Interviewer: What is the target?

Designer: A DUF4488 domain-containing protein from Flavobacterium, possibly just one domain of it. The site is a face of strands, rich in aromatic and aliphatic side chains and bordered by polar loops.

Interviewer: The target sequence is: MNFTKNIFIGILFLYITTMSSQTTTSYLETNIQQHIVNKYWSNEAGTTGKVVLYFGQNQLSTYINQKKFGSGNYYFTNISCNDSSSIFDNSKIGNSSSGNYIKTDRYCYLIEISTNLQQIRMKKSYDNKWQTFYLLNNPNLPN

The starting design, a 65-residue helical minibinder, is: MDEVIELLIELFKSLKDIDFLPAIMAALDILEEIEKEFPNGGSEEEIRKEIRKKYEEIKEKYEKQ

Here is the predicted structure of the unmutated complex.
Amino acid sequence: MNFTKNIFIGILFLYITTMSSQTTTSYLETNIQQHIVNKYWSNEAGTTGKVVLYFGQNQLSTYINQKKFGSGNYYFTNISCNDSSSIFDNSKIGNSSSGNYIKTDRYCYLIEISTNLQQIRMKKSYDNKWQTFYLLNNPNLPN
Amino acid sequence: MDEVIELLIELFKSLKDIDFLPAIMAALDILEEIEKEFPNGGSEEEIRKEIRKKYEEIKEKYEKQ
Repeated sequence: MNFTKNIFIGILFLYITTMSSQTTTSYLETNIQQHIVNKYWSNEAGTTGKVVLYFGQNQLSTYINQKKFGSGNYYFTNISCNDSSSIFDNSKIGNSSSGNYIKTDRYCYLIEISTNLQQIRMKKSYDNKWQTFYLLNNPNLPN
Repeated sequence: MDEVIELLIELFKSLKDIDFLPAIMAALDILEEIEKEFPNGGSEEEIRKEIRKKYEEIKEKYEKQ
């Protein structure tokens, strides 16, 4: 085996993968809630997707297949939380802080917004995989 | 496929101590995996079997918490 040829092939492959990863979206962790609330977020870019989230002042609403599925109380918080140790604080509903955690009744999610403000991503703190939602302008969704 | 996401969300919501948001997030994870495994579609029967398999794997994770 020609060791020098294998090194060159490996380096070229690394450059190609590196260039591809340089097009990734950058995300913000601070001062994000004003850009997220009162807006619709679709799981599919450029269209009303199978799932749409609406972050209201007091309640997070979900739409499944363009029908309102439900809503629940939530708030933004800057206090790190996870599902096992977090307690829902009713006094924080509608009085969100400038944090990058979403607290629901029993669950806590990291949330971040892209620097162009067109995408949000969410995950549980212990997960390695983000779920991305795209800003949806003027959707025709029922109340 | 639209009815599949509703079925998945209903299945995850039936698990004790799960809220609607975690159910939705789990359902989206499954659908993304299915789209990768069946990029040209496939028989509905094969897809439903694989979805059920992935649901059972995630259900087991939630029951360990």

What kind of evidence do we have?

Designer: Every structure and binding outcome here is predicted, and nothing is measured. Each mutant is compared with the parent sequence, meaning the best design so far.

Interviewer: Take the binder mutation L28F. What does Leu28 touch?

Designer: From helix 2, it packs against target Asn43, Val51, Gln131 and Phe133. The mutant is disfavored by the calculation and has no reliable pose. The ring may be too bulky for this spot.

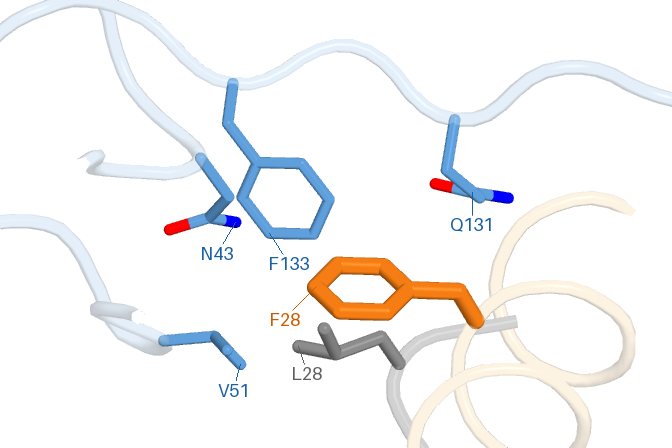
L28F beside target Asn43, Val51, Gln131 and Phe133, with the old side chain gray, the new one orange and target residues blue. Dashes in these pictures mark polar contacts in a single prediction; the text goes by what most predictions agree on, which may be fewer bonds.

Interviewer: And I24L, on the same helix?

Designer: Ile24 rests on target Val51, Thr62 and Ile64. The calculation disfavors leucine, again leaving the pose uncertain. Moving the branch away from the backbone may spoil the fit.

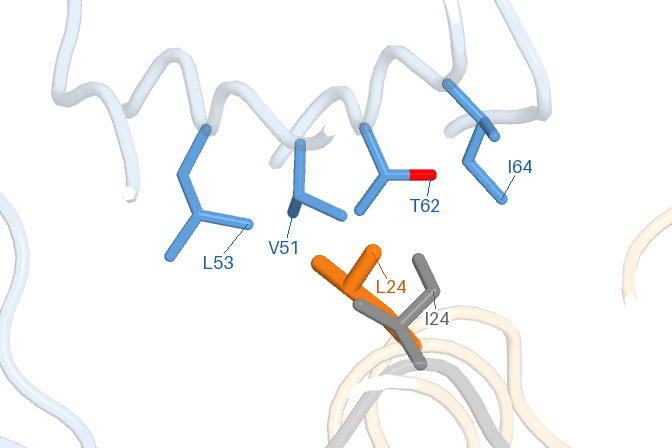
I24L with target Val51, Leu53, Thr62 and Ile64.

Interviewer: What about I5F, in helix 1?

Designer: Ile5 only grazes target Lys50, Val51, Ile64 and Asn65. This mutation is neither favored nor disfavored, so the parent stays. Phe5 packs on target Lys50, but binder Asp2 loses its backbone hydrogen bond to target Asn65, so gains and losses may cancel.

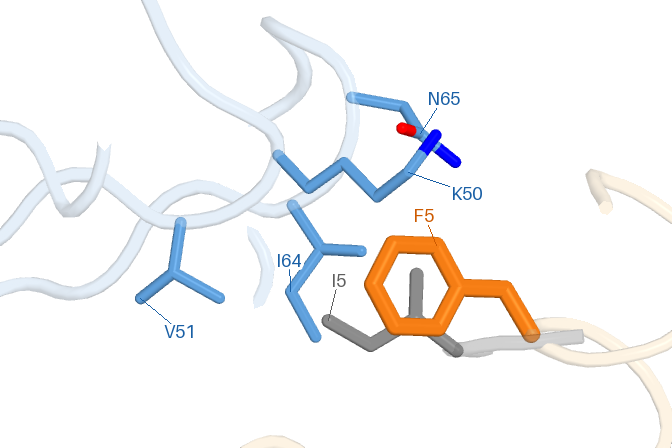
I5F with target Lys50, Val51, Ile64 and Asn65.

Interviewer: How does I24T fare?

Designer: It replaces the isoleucine lying on target Val51, Thr62 and Ile64. The calculation strongly favors it, and it becomes the parent sequence. Thr24 keeps that packing and hydrogen-bonds to target Thr62. Threonine branches next to the backbone like isoleucine, so it probably preserves the fit while supplying a hydroxyl partner. Elsewhere, binder Glu6 trades its hydrogen bond with target Asn65 for a salt bridge with Lys67.

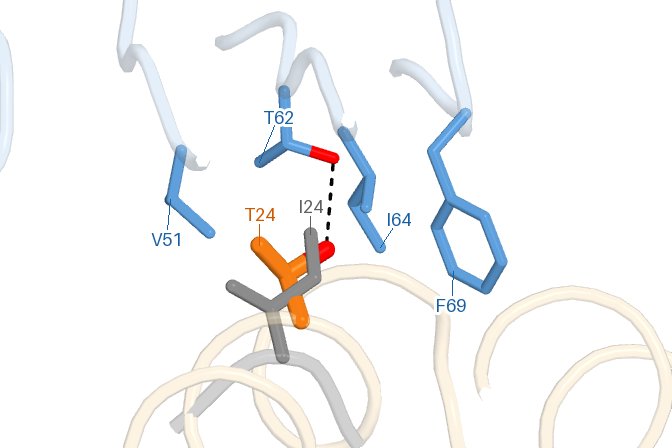
I24T with target Val51, Thr62, Ile64 and Phe69.

Interviewer: What happens with E6D?

Designer: Glu6, in helix 1, holds that bridge to target Lys67. The calculation is indifferent, and the parent stands. Asp6 makes the same bridge, suggesting that charge matters more than length.

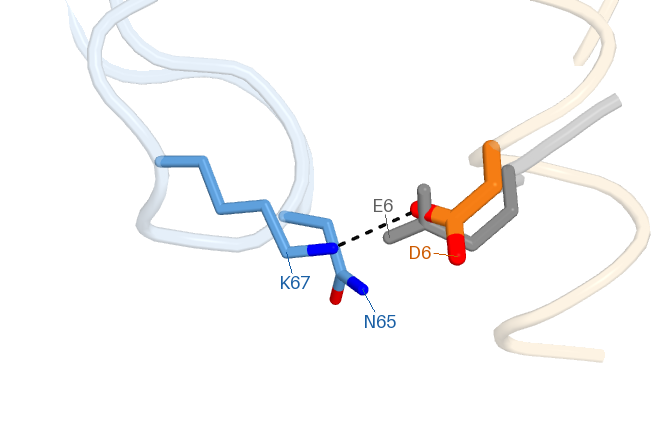
E6D with target Asn65 and Lys67.

Interviewer: And Y62E, in helix 3?

Designer: Binder Tyr62 packs on target Tyr107 and hydrogen-bonds to Lys124. The mutant comes out about level and is not kept. Glu62 has no lasting target contact, so the tyrosine's interactions seem dispensable.

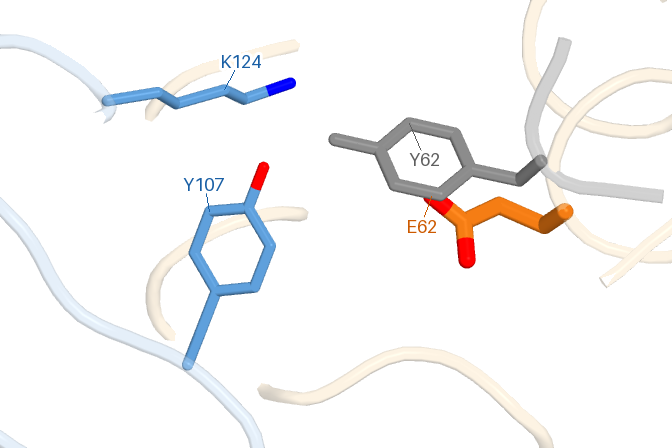
Y62E with target Tyr107 and Lys124.

Interviewer: What does A27P do?

Designer: Ala27 just brushes target Ile64. Proline is strongly disfavored, and no dependable pose emerges. Lacking a backbone amide hydrogen, it likely disrupts helix 2, which carries much of the interface.

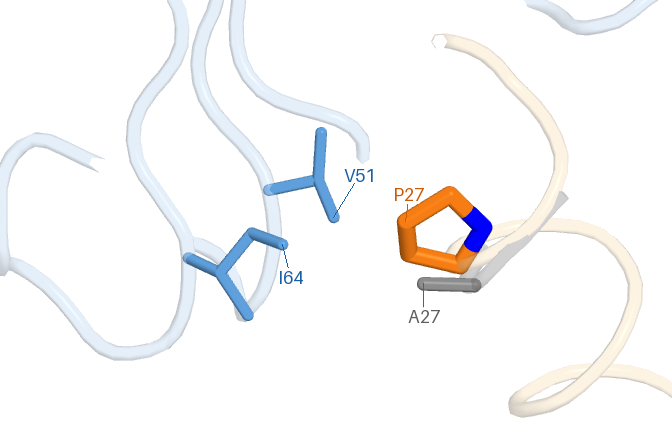
A27P laid onto the parent's pose, with target Val51 and Ile64.

Interviewer: How about M25A?

Designer: Met25, in helix 2, lies against target Tyr109, Gln131 and Phe133, with a backbone hydrogen bond to Gln131. The calculation disfavors alanine. The binder shifts, and Ala25 meets target Phe8 instead. A methyl group is probably too short to anchor the helix on the original aromatic patch.

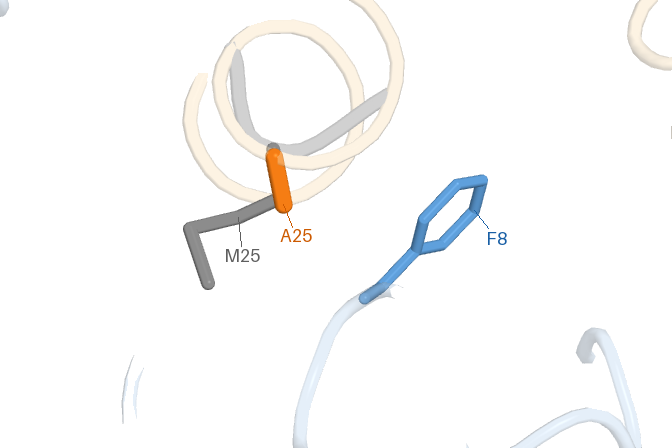
M25A with target Phe8, the old binder laid onto the new pose.

Interviewer: What comes of I5L?

Designer: In the current parent, Ile5 packs on target Lys50 and Asn65. Leucine is favored by the calculation and joins Thr24 in the new parent sequence. Its own partners are unchanged, but binder Met1 now reaches target Lys50, and binder Glu6 regains its hydrogen bond to target Asn65. Leucine may seat helix 1 better, though some packing elsewhere is lost.

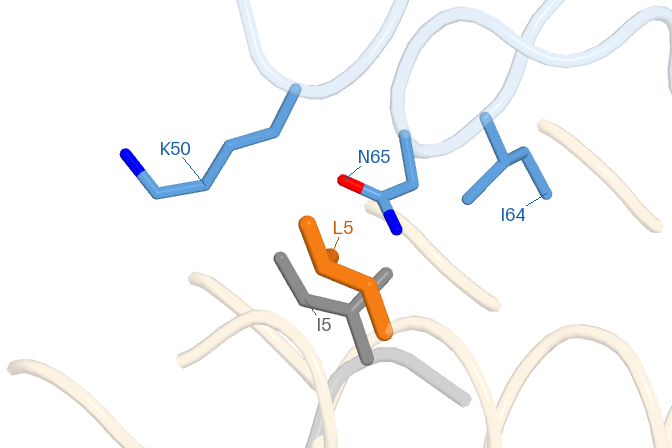
I5L with target Lys50, Ile64 and Asn65.

Interviewer: And F20I, near the start of helix 2?

Designer: Phe20 covers target Leu60, Thr62, Gly70, Ser71 and Gly72. The calculation shows no real preference, so phenylalanine stays. Ile20 gives up target Leu60 and Gly72 but picks up Phe69. This stretch apparently accepts different hydrophobic shapes.

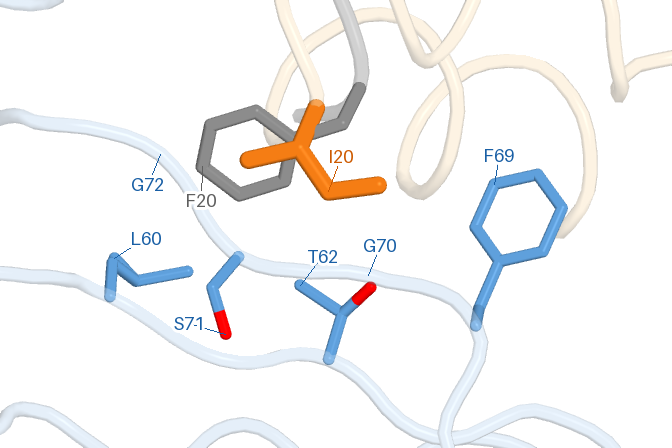
F20I with target Leu60, Thr62, Phe69, Gly70, Ser71 and Gly72.

Interviewer: K61E reverses a charge. What follows?

Designer: Lys61, in helix 3, has no persistent contact with the target. The outcome is neutral, leaving the parent in place. Glu61 makes none either, which likely explains it.

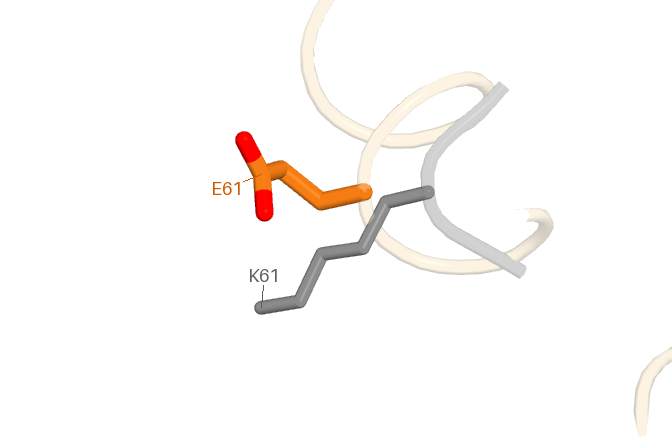
K61E, with no target residue close enough to be drawn.

Interviewer: What about L28V?

Designer: Leu28 still sits against target Asn43, Val51, Gln131 and Phe133. Valine is neither favored nor disfavored, and is not adopted. It loses target Asn43 but keeps the rest, so a smaller aliphatic group seems sufficient.

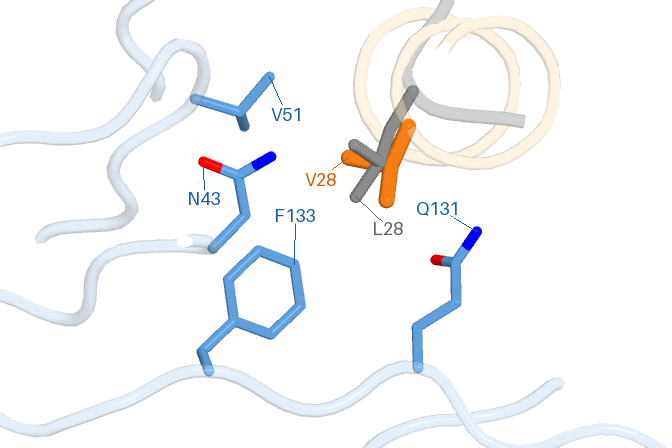
L28V with target Asn43, Val51, Gln131 and Phe133.

Interviewer: And E6L?

Designer: Glu6 now hydrogen-bonds to target Asn65 and pairs with Lys67. The calculation heavily disfavors this mutant. Leu6 finds no stable partner. Since aspartate was tolerated, the missing negative charge is the likely cause.

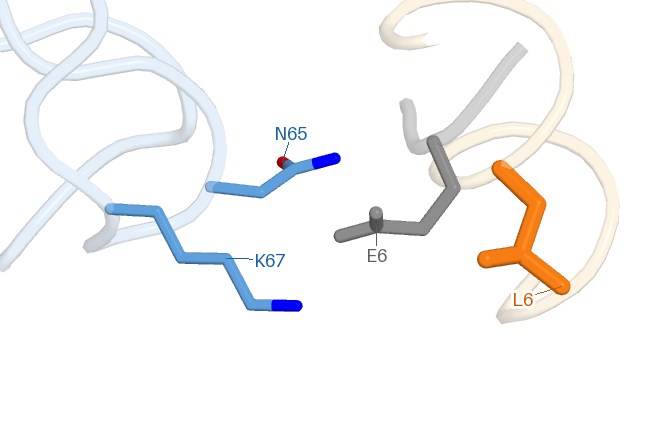
E6L with target Asn65 and Lys67.

Interviewer: How does D29L turn out?

Designer: Asp29, in helix 2, hydrogen-bonds to target Gln131. The mutation is disfavored by a wide margin. Leu29 holds no steady contact, the pose moves, and binder Leu5 leaves target Lys50 and Asn65. The hydrogen bond may help keep the binder in register.

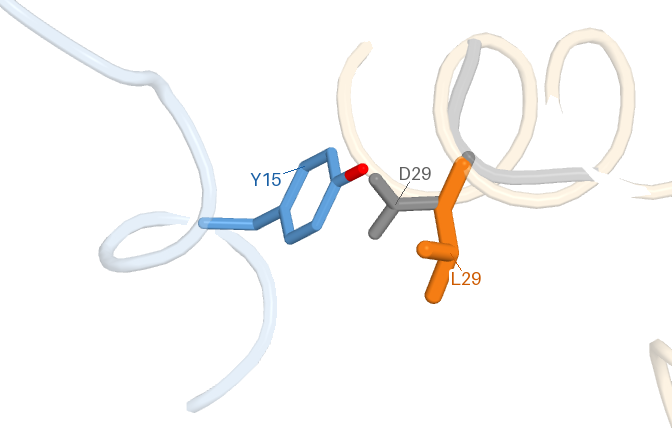
D29L with target Tyr15, the old binder laid onto the new pose.

Interviewer: What of L28H?

Designer: It replaces the leucine nestled among target Asn43, Val51, Gln131 and Phe133. Histidine is sharply disfavored by the calculation. His28 lies against target Lys50, Val51 and Ile64 instead, away from Gln131 and Phe133. Taken with phenylalanine and valine, this suggests the spot suits aliphatic groups over rings, especially a polar ring.

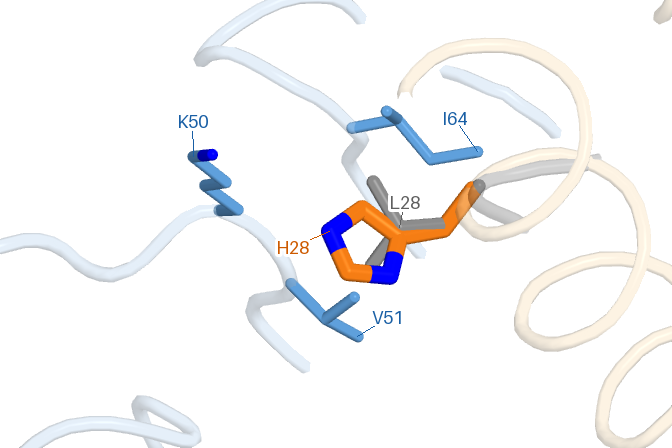
L28H with target Lys50, Val51 and Ile64, the old binder laid onto the new pose.

Interviewer: And L5E?

Designer: Leu5 packs on target Lys50 and Asn65. The calculation strongly disfavors glutamate. Glu5 keeps both partners and even forms a salt bridge with target Lys50, so its own contacts don't explain the result. Binder Met1 does lose that lysine, and as isoleucine, phenylalanine and leucine all serve here, hydrophobic character may matter more than a charge pair.

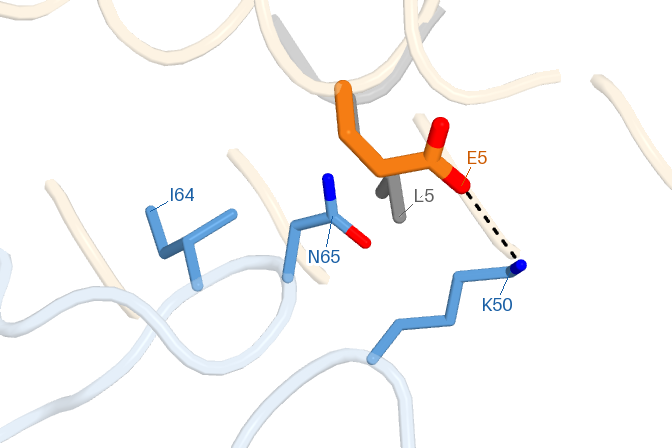
L5E with target Lys50, Ile64 and Asn65.

Interviewer: Which design is best overall?

Designer: The one carrying I24T and I5L. The calculation favors it greatly over the start, and its predicted interface is confident. Its sequence is: MDEVLELLIELFKSLKDIDFLPATMAALDILEEIEKEFPNGGSEEEIRKEIRKKYEEIKEKYEKQ

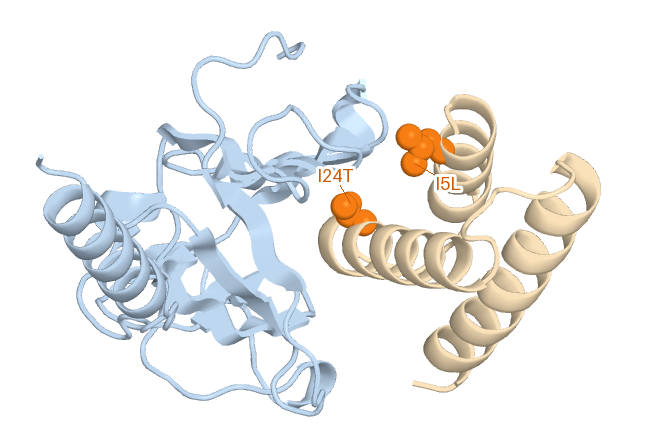
The final complex, with the target pale blue, the binder pale orange and the side chains that differ from the start as orange spheres.

Interviewer: So what does this target want from a binder?

Designer: The predictions favor an unbroken helix 2 lying across the strands. They prefer threonine at binder position 24, hydrogen-bonded to target Thr62, and a long side chain like methionine at 25, against target Tyr109 and Phe133. Position 28 suits leucine or valine, position 20 takes phenylalanine or isoleucine, and aspartate at 29 pairs with target Gln131. On helix 1, they favor leucine at 5, beside target Lys50, and an acid at 6, facing target Lys67. Binder positions 61 and 62 appear tolerant.

The predictions argue against proline at 27, rings at 28, leucine at 24, alanine at 25, glutamate at 5, and leucine in place of the acids at 6 and 29.